User: What are the two sequences?

Advisor: The target, a glucosaminidase domain-containing protein from Holdemania massiliensis (possibly just one domain of it), is: MTVVELYQPDEPAYTSDMDVSWHEWQPIGKAAGVVPVALLDLAEEYNINPVYAAAVFVLETDWGSSSAWLNNHNPAGIRCGDRYCKYGTATDGLRRMMEIMADYYTNGLTTVAQQRSLWSETEDTEQIVQLMIQLAEGK

The starting binder, a nanobody, is: QVQLVESGGGLVQPGGSLRLSCAASRSILILLTVGWYRQAPGKERESVASHYLGGITEYADSVKGRFTISRDNAKNTVYLQMNSLKPEDTAVYYCTTQRPSGGILSWGQGTQVTVSS

Predicted structure:
């Protein structure tokens, strides 16, 4: 069963064992060539909503084109002082992104809005929600 | 909002030590970068020490080897151990939290450190 629903800022940032449809989700359309397969595997490993994870990836890396992603393997804009943190591999950076998202939901920041309002210096919750809708619909 | 309360400041002789503490009102320090800034009279505030997510620390050159930042996430507290204090360390010290993506989220009210000969 495939369910494509309108997302809202209070959408869960995490998955539960009861929501099998999310671990089967795959990006289509524009996103299919951009979102790394490793991101989806890691989202499942850490119980992160994969549509949310993909939307953050797309936003933070400007559809996979940012220098922080390409040069530092940093998919989430994580800062180490005045510079973006650098990771050894793309998978390392994606894992770090998932670790932080999981730390967030295990500490009570369980919705998209809650995570983004702490994570991002600029308010981008609605942008993330619109990207989640776009990705789920394949546009 | 996260409120931050510093303590442990005071008057100390050159060469002495102080340990500053900063308690957060909510159990969220594990989710944030934490740091210490200071401001001497008539000067702009400056970063002293930072403890980033993932454990990396960074120090201003003027305090390297003398100051140590640490955190105890279970106690929701960040610390600054200040050794070999000098008169030029005299300032109001502020605890901060920062988002993973950068930008200061919260400031404490500050604690005075005075190092007088």
């Amino acid at each position: 069963m495939t369910v494509v629903e309108l997302y809202q800022p209070d959408e869960p940032a995490y998955t539960s064992d009861m929501d099998v449809s999310w671990h089967e989700w795959q990006p289509i359309g524009k996103a299919a060539g951009v979102v790394p397969v490793a991101l989806l595997d890691l989202a499942e490993e850490y119980n992160i909503n994969p549509v949310y994870a993909a939307a953050v990836f797309v936003l933070e890396t400007d559809w996979g084109s940012s220098s922080a992603w390409l040069n530092n393997h940093n998919p989430a804009g994580i800062r180490c002082g005045d510079r973006y943190c650098k990771y050894g591999t793309a998978t390392d950076g994606l894992r770090r992104m998932m670790e932080i998202m999981a730390d967030y939901y295990t500490n009570g920041l369980t919705t998209v809005a809650q995570q983004r309002s702490l994570w991002s210096e600029t308010e981008d919750t609605e942008q993330i929600v619109q990207l989640m809708i776009q990705l789920a619909e394949g546009k | 909002q996260v409120q931050l309360v510093e303590s442990g400041g005071g008057l100390v002789q050159p060469g002495g030590s102080l340990r500053l503490s900063c308690a957060a009102s909510r159990s969220i320090l594990i989710l944030l970068t934490v740091g210490w800034y200071r401001q001497a009279p008539g000067k702009e505030r400056e970063s002293v020490a930072s403890h980033y997510l993932g454990g990396i620390t960074e120090y201003a050159d003027s305090v390297k080897g003398r100051f140590t930042i640490s955190r105890d996430n279970a106690k929701n507290t960040v610390y600054l151990q200040m050794n070999s204090l000098k008169p030029e360390d005299t300032a109001v010290y502020y605890c901060t939290t920062q988002r993973p993506s950068g930008g200061i989220l919260s400031w404490g009210q500050g604690t005075q450190v005075t190092v007088s000969s």

User: Where is the site?

Advisor: It spans the target's loop residues from Gly77 to Tyr87, a helical face including Arg96, Ile100, Asp103, Tyr104 and Asn107, and the stretch from Ser117 to Glu121. Numbering runs sequentially along each chain, without an antibody scheme. All structures and outcomes here are computed, not measured. Each step is compared with the parent sequence, the best design so far.

User: The first step is Y52E+E58G+G103L. In the binder, Tyr52 of CDR2 rests on target Cys80 and Gly81, hydrogen bonding to the latter's backbone. Glu58 grazes target Gly81, and Gly103 of CDR3 grazes target Glu121. What happens?

Advisor: Predicted affinity falls sharply, and no reliable pose emerges. The three changes cannot be separated.

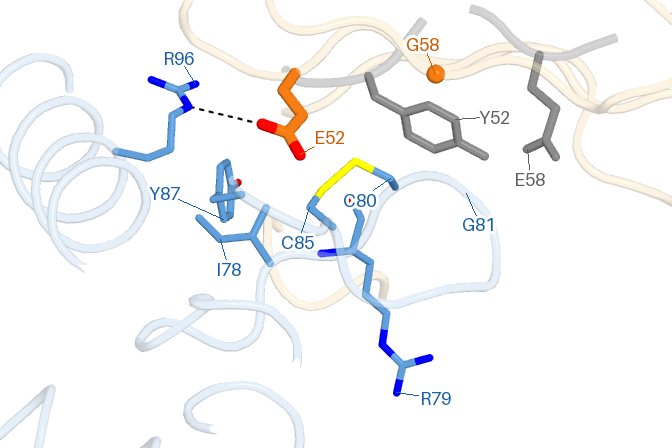
Y52E and E58G near target Cys80, Gly81 and Arg96, with old side chains gray, new ones orange and target residues blue. Each close-up shows one of several predicted models, with close polar atoms joined by dashes; the text counts only contacts that most of the models share.

User: What about R99S? This CDR3 arginine hydrogen bonds to the target's Leu118 backbone and lies along Trp119 to Glu121.

Advisor: The prediction is about level, so the parent sequence stays. Serine bonds to the target's Trp119 backbone instead. Binder Leu31 and Leu32 leave target Leu118 while binder Glu58 gains contacts, so losses and gains may cancel.

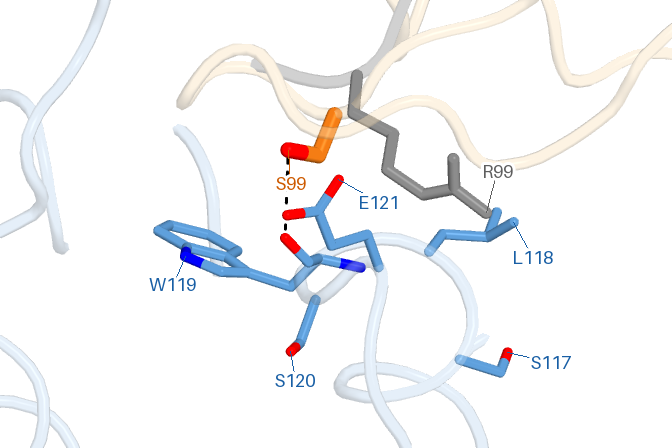
R99S beside target Ser117 to Glu121.

User: Next is L32Q+L53W+G103Y. Leu32 in CDR1 touches target Leu118, Leu53 in CDR2 touches target Ile100, and Gly103 skims target Glu121.

Advisor: Predicted affinity holds steady, and nothing is kept. Gln32 has no lasting contact, but Trp53 adds hydrogen bonds to target Arg96 and Asp103, and Tyr103 meets target Arg79, perhaps compensating.

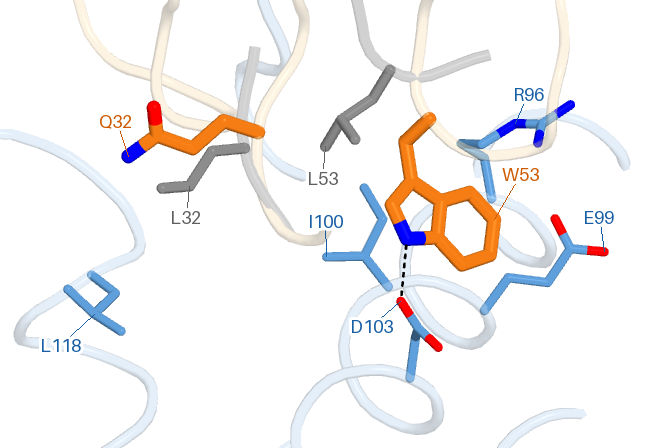
L53W and L32Q with target Arg96, Ile100, Asp103 and Leu118.

User: And L31F+Y52E+R99L? Leu31 of CDR1 nestles among target Asp103, Tyr104, Asn107, Leu109 and Leu118. Tyr52 covers target Cys80 and Gly81, and Arg99 follows target Leu118 to Glu121.

Advisor: Another tie in the prediction leaves the parent sequence in place. Phe31 keeps most of leucine's contacts, Leu99 lies against target Leu118 to Ser120, and Glu52 forms a salt bridge with target Arg96. Glutamate at 52 is therefore tolerable in some company.

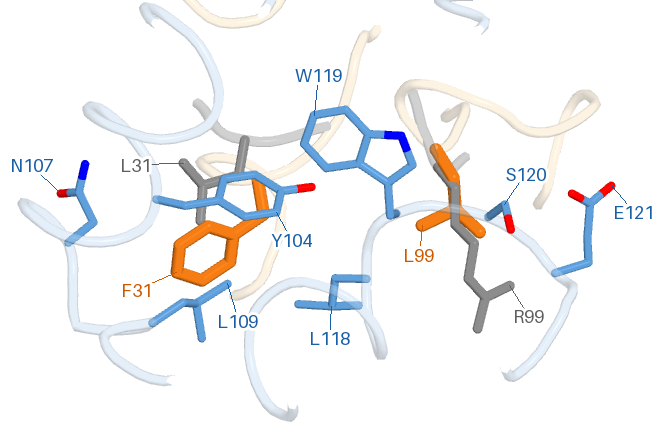
L31F and R99L with target Tyr104, Asn107, Leu118 and Trp119.

User: How does L53P fare, replacing the leucine against target Ile100?

Advisor: It comes out behind in the prediction. Proline's backbone bonds to target Arg96, but the Ile100 contact disappears, probably because the ring lacks leucine's hydrophobic reach.

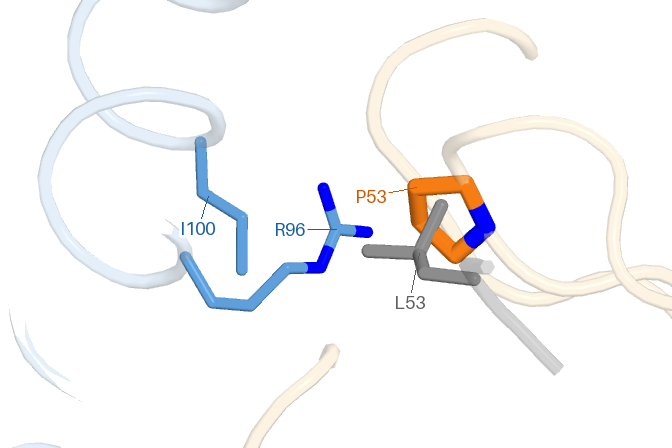
L53P beside target Arg96 and Ile100.

User: Y52W changes the tyrosine that sits on target Cys80 and bonds to Gly81. What follows?

Advisor: Predicted affinity rises, and this becomes the parent sequence. Tryptophan gives up the hydrogen bond but spreads across target Arg79, Cys80 and Gly81. The backbones of binder Leu53 and Gly54 gain bonds to target Arg96 and Tyr87, suggesting that CDR2 seats better.

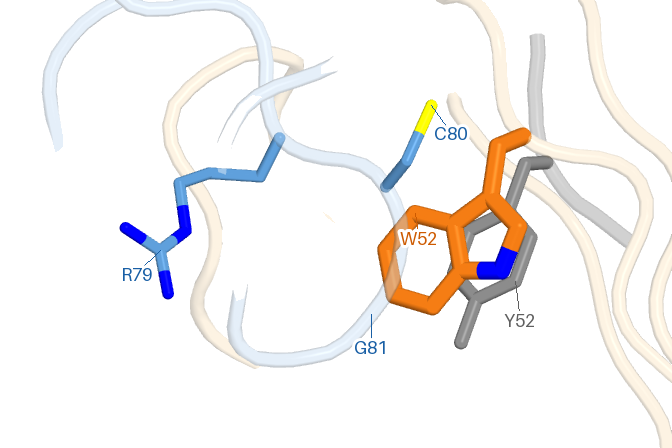
Y52W against target Arg79, Cys80 and Gly81.

User: Now L31I+G54T+S101G. Leu31 fills its pocket by target Tyr104, Gly54 bonds to target Tyr87, and Ser101 in CDR3 bonds to the backbone of target Trp119 and Glu121.

Advisor: This one comes out behind in the prediction. Ile31 retains only target Asn107 and Leu109, Thr54 switches to target Arg96, and Gly101 keeps just the main-chain link to target Trp119. Any of these losses could contribute.

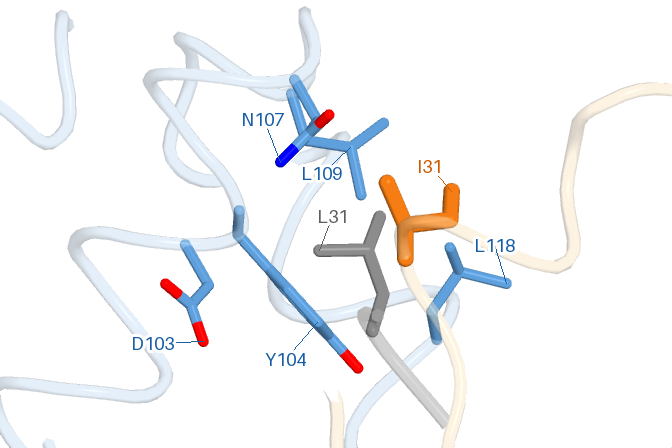
L31I among target Asp103, Tyr104, Asn107, Leu109 and Leu118.

User: What of L53Y+G54N+R99Y? Leu53 contacts target Arg96 and Ile100, Gly54 holds target Tyr87, and Arg99 now bonds to the backbone of target Ser117 and Leu118.

Advisor: Predicted affinity falls. Tyr53 bonds to target Asp103, Asn54 to target Arg79, and Tyr99 lies along target Leu118 to Glu121. However, binder Glu58 loses a salt bridge with target Arg83 and approaches target Asp82, where like charges may repel.

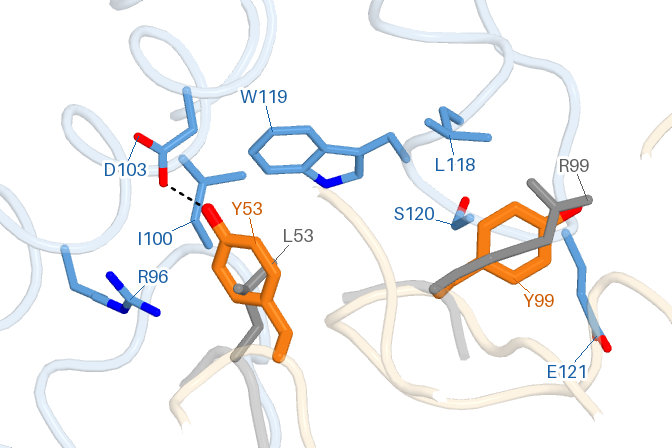
R99Y and L53Y with target Ile100, Asp103 and Trp119.

User: Take L32Q+I56Q+G102A. Leu32 touches target Leu118, Ile56 in CDR2 touches target Cys80, and Gly102 in CDR3 brushes target Arg79 and Glu121.

Advisor: It comes out far behind in the prediction. The pose shifts, neither glutamine finds a firm partner, and Ala102 presses on target Ser120 and Glu121. Lost hydrophobic contact or crowding at 102 could be responsible.

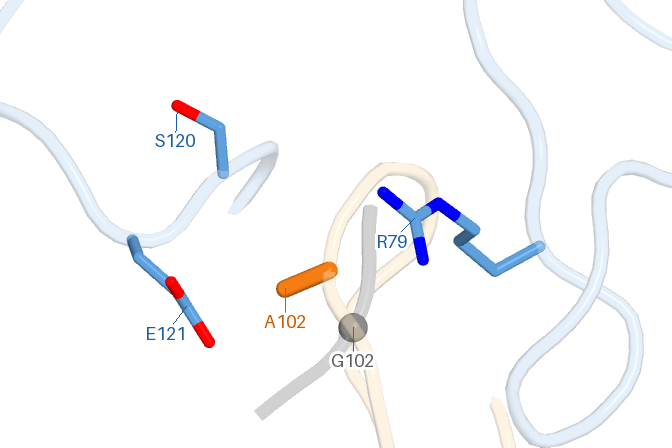
G102A near target Arg79, Ser120 and Glu121.

User: What does G102K do alone, given how lightly the glycine touches target Arg79 and Glu121?

Advisor: Predicted affinity falls steeply, with no dependable pose. CDR3 may need glycine's small size or backbone freedom here, despite its sparse contacts.

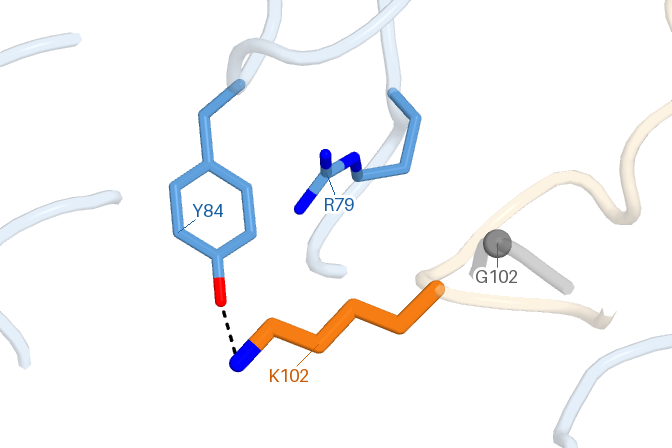
G102K near target Arg79 and Tyr84.

User: Then W52D+R99K+G103W? Trp52 covers target Arg79 to Gly81, Arg99 bonds to target Ser117 and Leu118, and Gly103 is near target Glu121.

Advisor: The design lands far behind in the prediction and has no settled pose. Losing the aromatic ring may contribute, but no change is isolated.

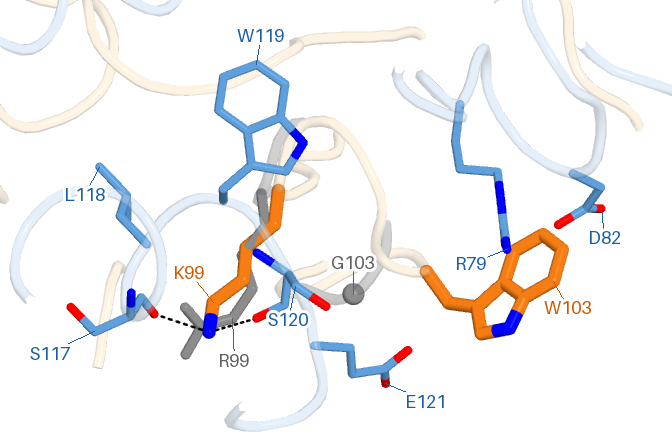
R99K and G103W with target Arg79, Leu118 and Glu121.

User: Consider L53M+P100S+G102D. Leu53 meets target Arg96 and Ile100. Pro100 in CDR3 pairs backbones with target Arg79 and rests on target Trp119, while Gly102 skims target Arg79 and Glu121.

Advisor: There is a large fall in predicted affinity, and the placement is uncertain. Replacing Gly102 might suffice to explain it, leaving the other two changes hard to judge.

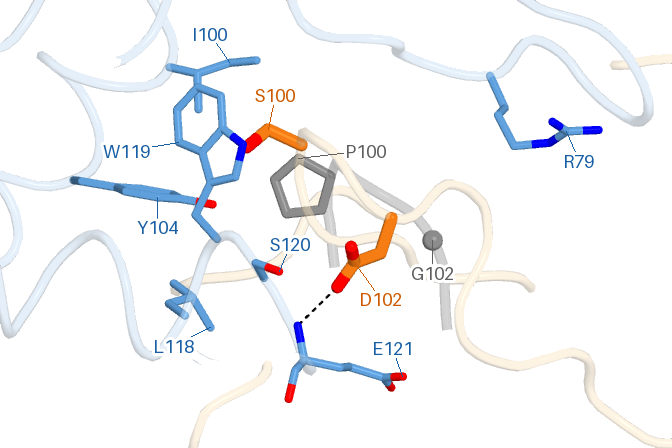
P100S and G102D with target Arg79, Trp119 and Glu121.

User: How about L31I+S101R+L105V? Leu31 occupies the pocket by target Tyr104, Ser101 bonds to target Trp119 and Glu121, and Leu105 in CDR3 grazes target Leu118.

Advisor: The parent sequence stays ahead in the prediction. Arg101 gains a salt bridge with target Glu60 but lacks serine's side-chain bonds. Ile31 loses target Asp103 and Leu109, and Val105 has no stable contact. The new charge pair apparently cannot offset these losses.

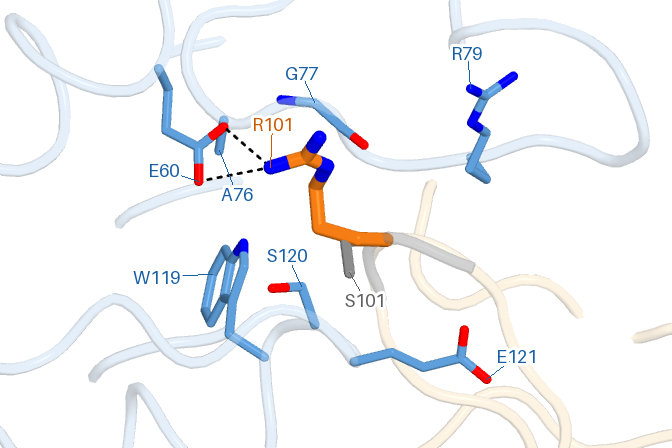
S101R near target Glu60, Gly77 and Trp119.

User: And S27Y+L53W+G102W? Ser27 in CDR1 brushes target Asn107, Leu53 lies on target Ile100, and Gly102 sits near target Arg79 and Glu121.

Advisor: Predicted affinity falls a long way, without a trustworthy pose. Trp53 appears in an earlier tie, so suspicion leans toward position 102, though Tyr27 is not cleared.

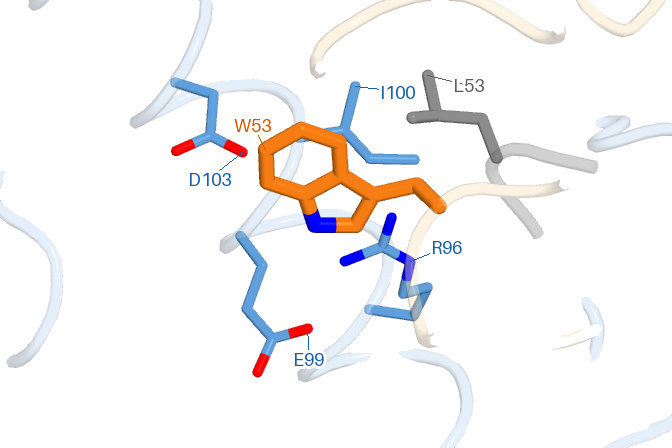
L53W, overlaid on the parent sequence's pose, with target Arg96, Ile100 and Asp103.

User: What about L53F alone, where leucine touches target Ile100 and bonds through its backbone to target Arg96?

Advisor: It comes out behind in the prediction. Phenylalanine contacts both residues, but the backbone bond goes, along with the binder's links to target Tyr87, Arg83 and Ser117. The ring may nudge neighboring contacts out of alignment.

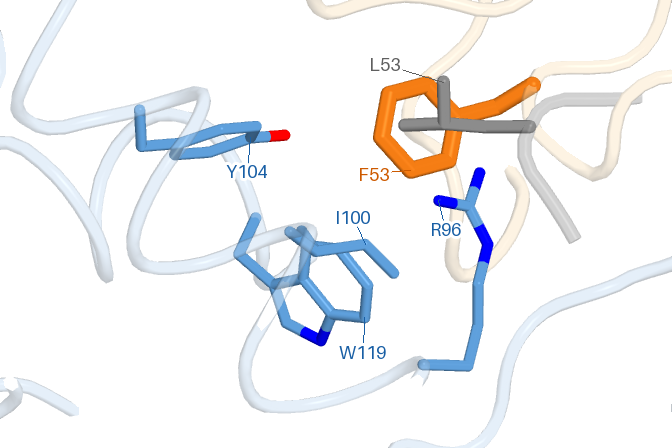
L53F with target Arg96, Ile100, Tyr104 and Trp119.

User: Next comes W52Y+Q98E+G103S. Trp52 spans target Arg79 to Gly81, Gln98 in CDR3 has no lasting contact, and Gly103 just reaches target Glu121.

Advisor: This comes out ahead in the prediction and becomes the parent sequence. Tyr52 restores the bond to target Gly81, and Ser103 settles against target Glu121. Glu98 has no steady partner, so contacts do not explain any part it plays.

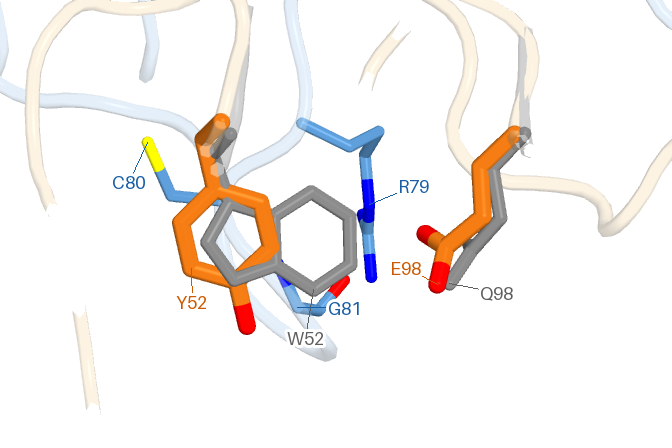
W52Y and Q98E near target Arg79, Cys80 and Gly81.

User: What happens with S101G, at the serine bonded to the backbone of target Trp119 and Glu121?

Advisor: Predicted affinity falls heavily. Glycine merely brushes target Gly77 and Arg79, and CDR2 loses its contacts with target Ile100, Tyr87 and Cys80. The serine hydroxyl probably anchors CDR3 and helps position the whole binder.

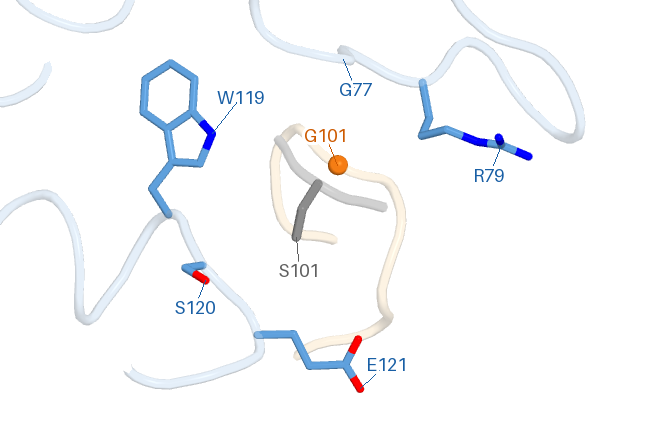
S101G with target Gly77, Arg79, Trp119 and Glu121.

User: Which design is best overall?

Advisor: The one from the W52Y+Q98E+G103S step: QVQLVESGGGLVQPGGSLRLSCAASRSILILLTVGWYRQAPGKERESVASHYLGGITEYADSVKGRFTISRDNAKNTVYLQMNSLKPEDTAVYYCTTERPSGSILSWGQGTQVTVSS

With Tyr52 restored, it differs from the start only by Q98E+G103S. It comes out far ahead of the start in the prediction, with a confidently modelled interface, though neither change can take sole credit.

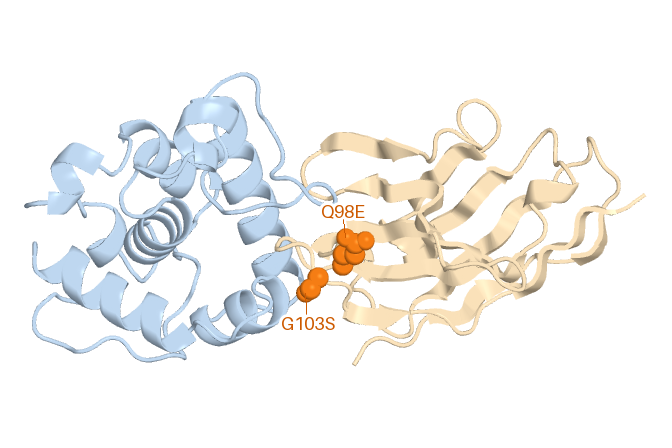
The final complex, with the target pale blue, the binder pale orange and the Q98E and G103S side chains as orange spheres.

User: So what does this target want from a binder?

Advisor: In CDR1, the predictions favor hydrophobic Leu31 in the pocket by target Tyr104, with Leu32 on target Leu118. In CDR2, they favor tyrosine or tryptophan at 52 over target Cys80 and Gly81, and leucine at 53 against target Ile100. Binder Gly54, Ile56 and Glu58 add contacts with target Tyr87, Cys80 and Arg83.

In CDR3, they favor hydrogen bonds to the target's backbone, from Pro100 to target Arg79 and from Ser101's small polar side chain to target Trp119 and Glu121. Glycine is preferred at 102, as is the pairing of Glu98 with Ser103, while 99 appears more forgiving. The predictions weigh most clearly against replacing Gly102, removing Ser101's side chain, and putting proline or phenylalanine at 53.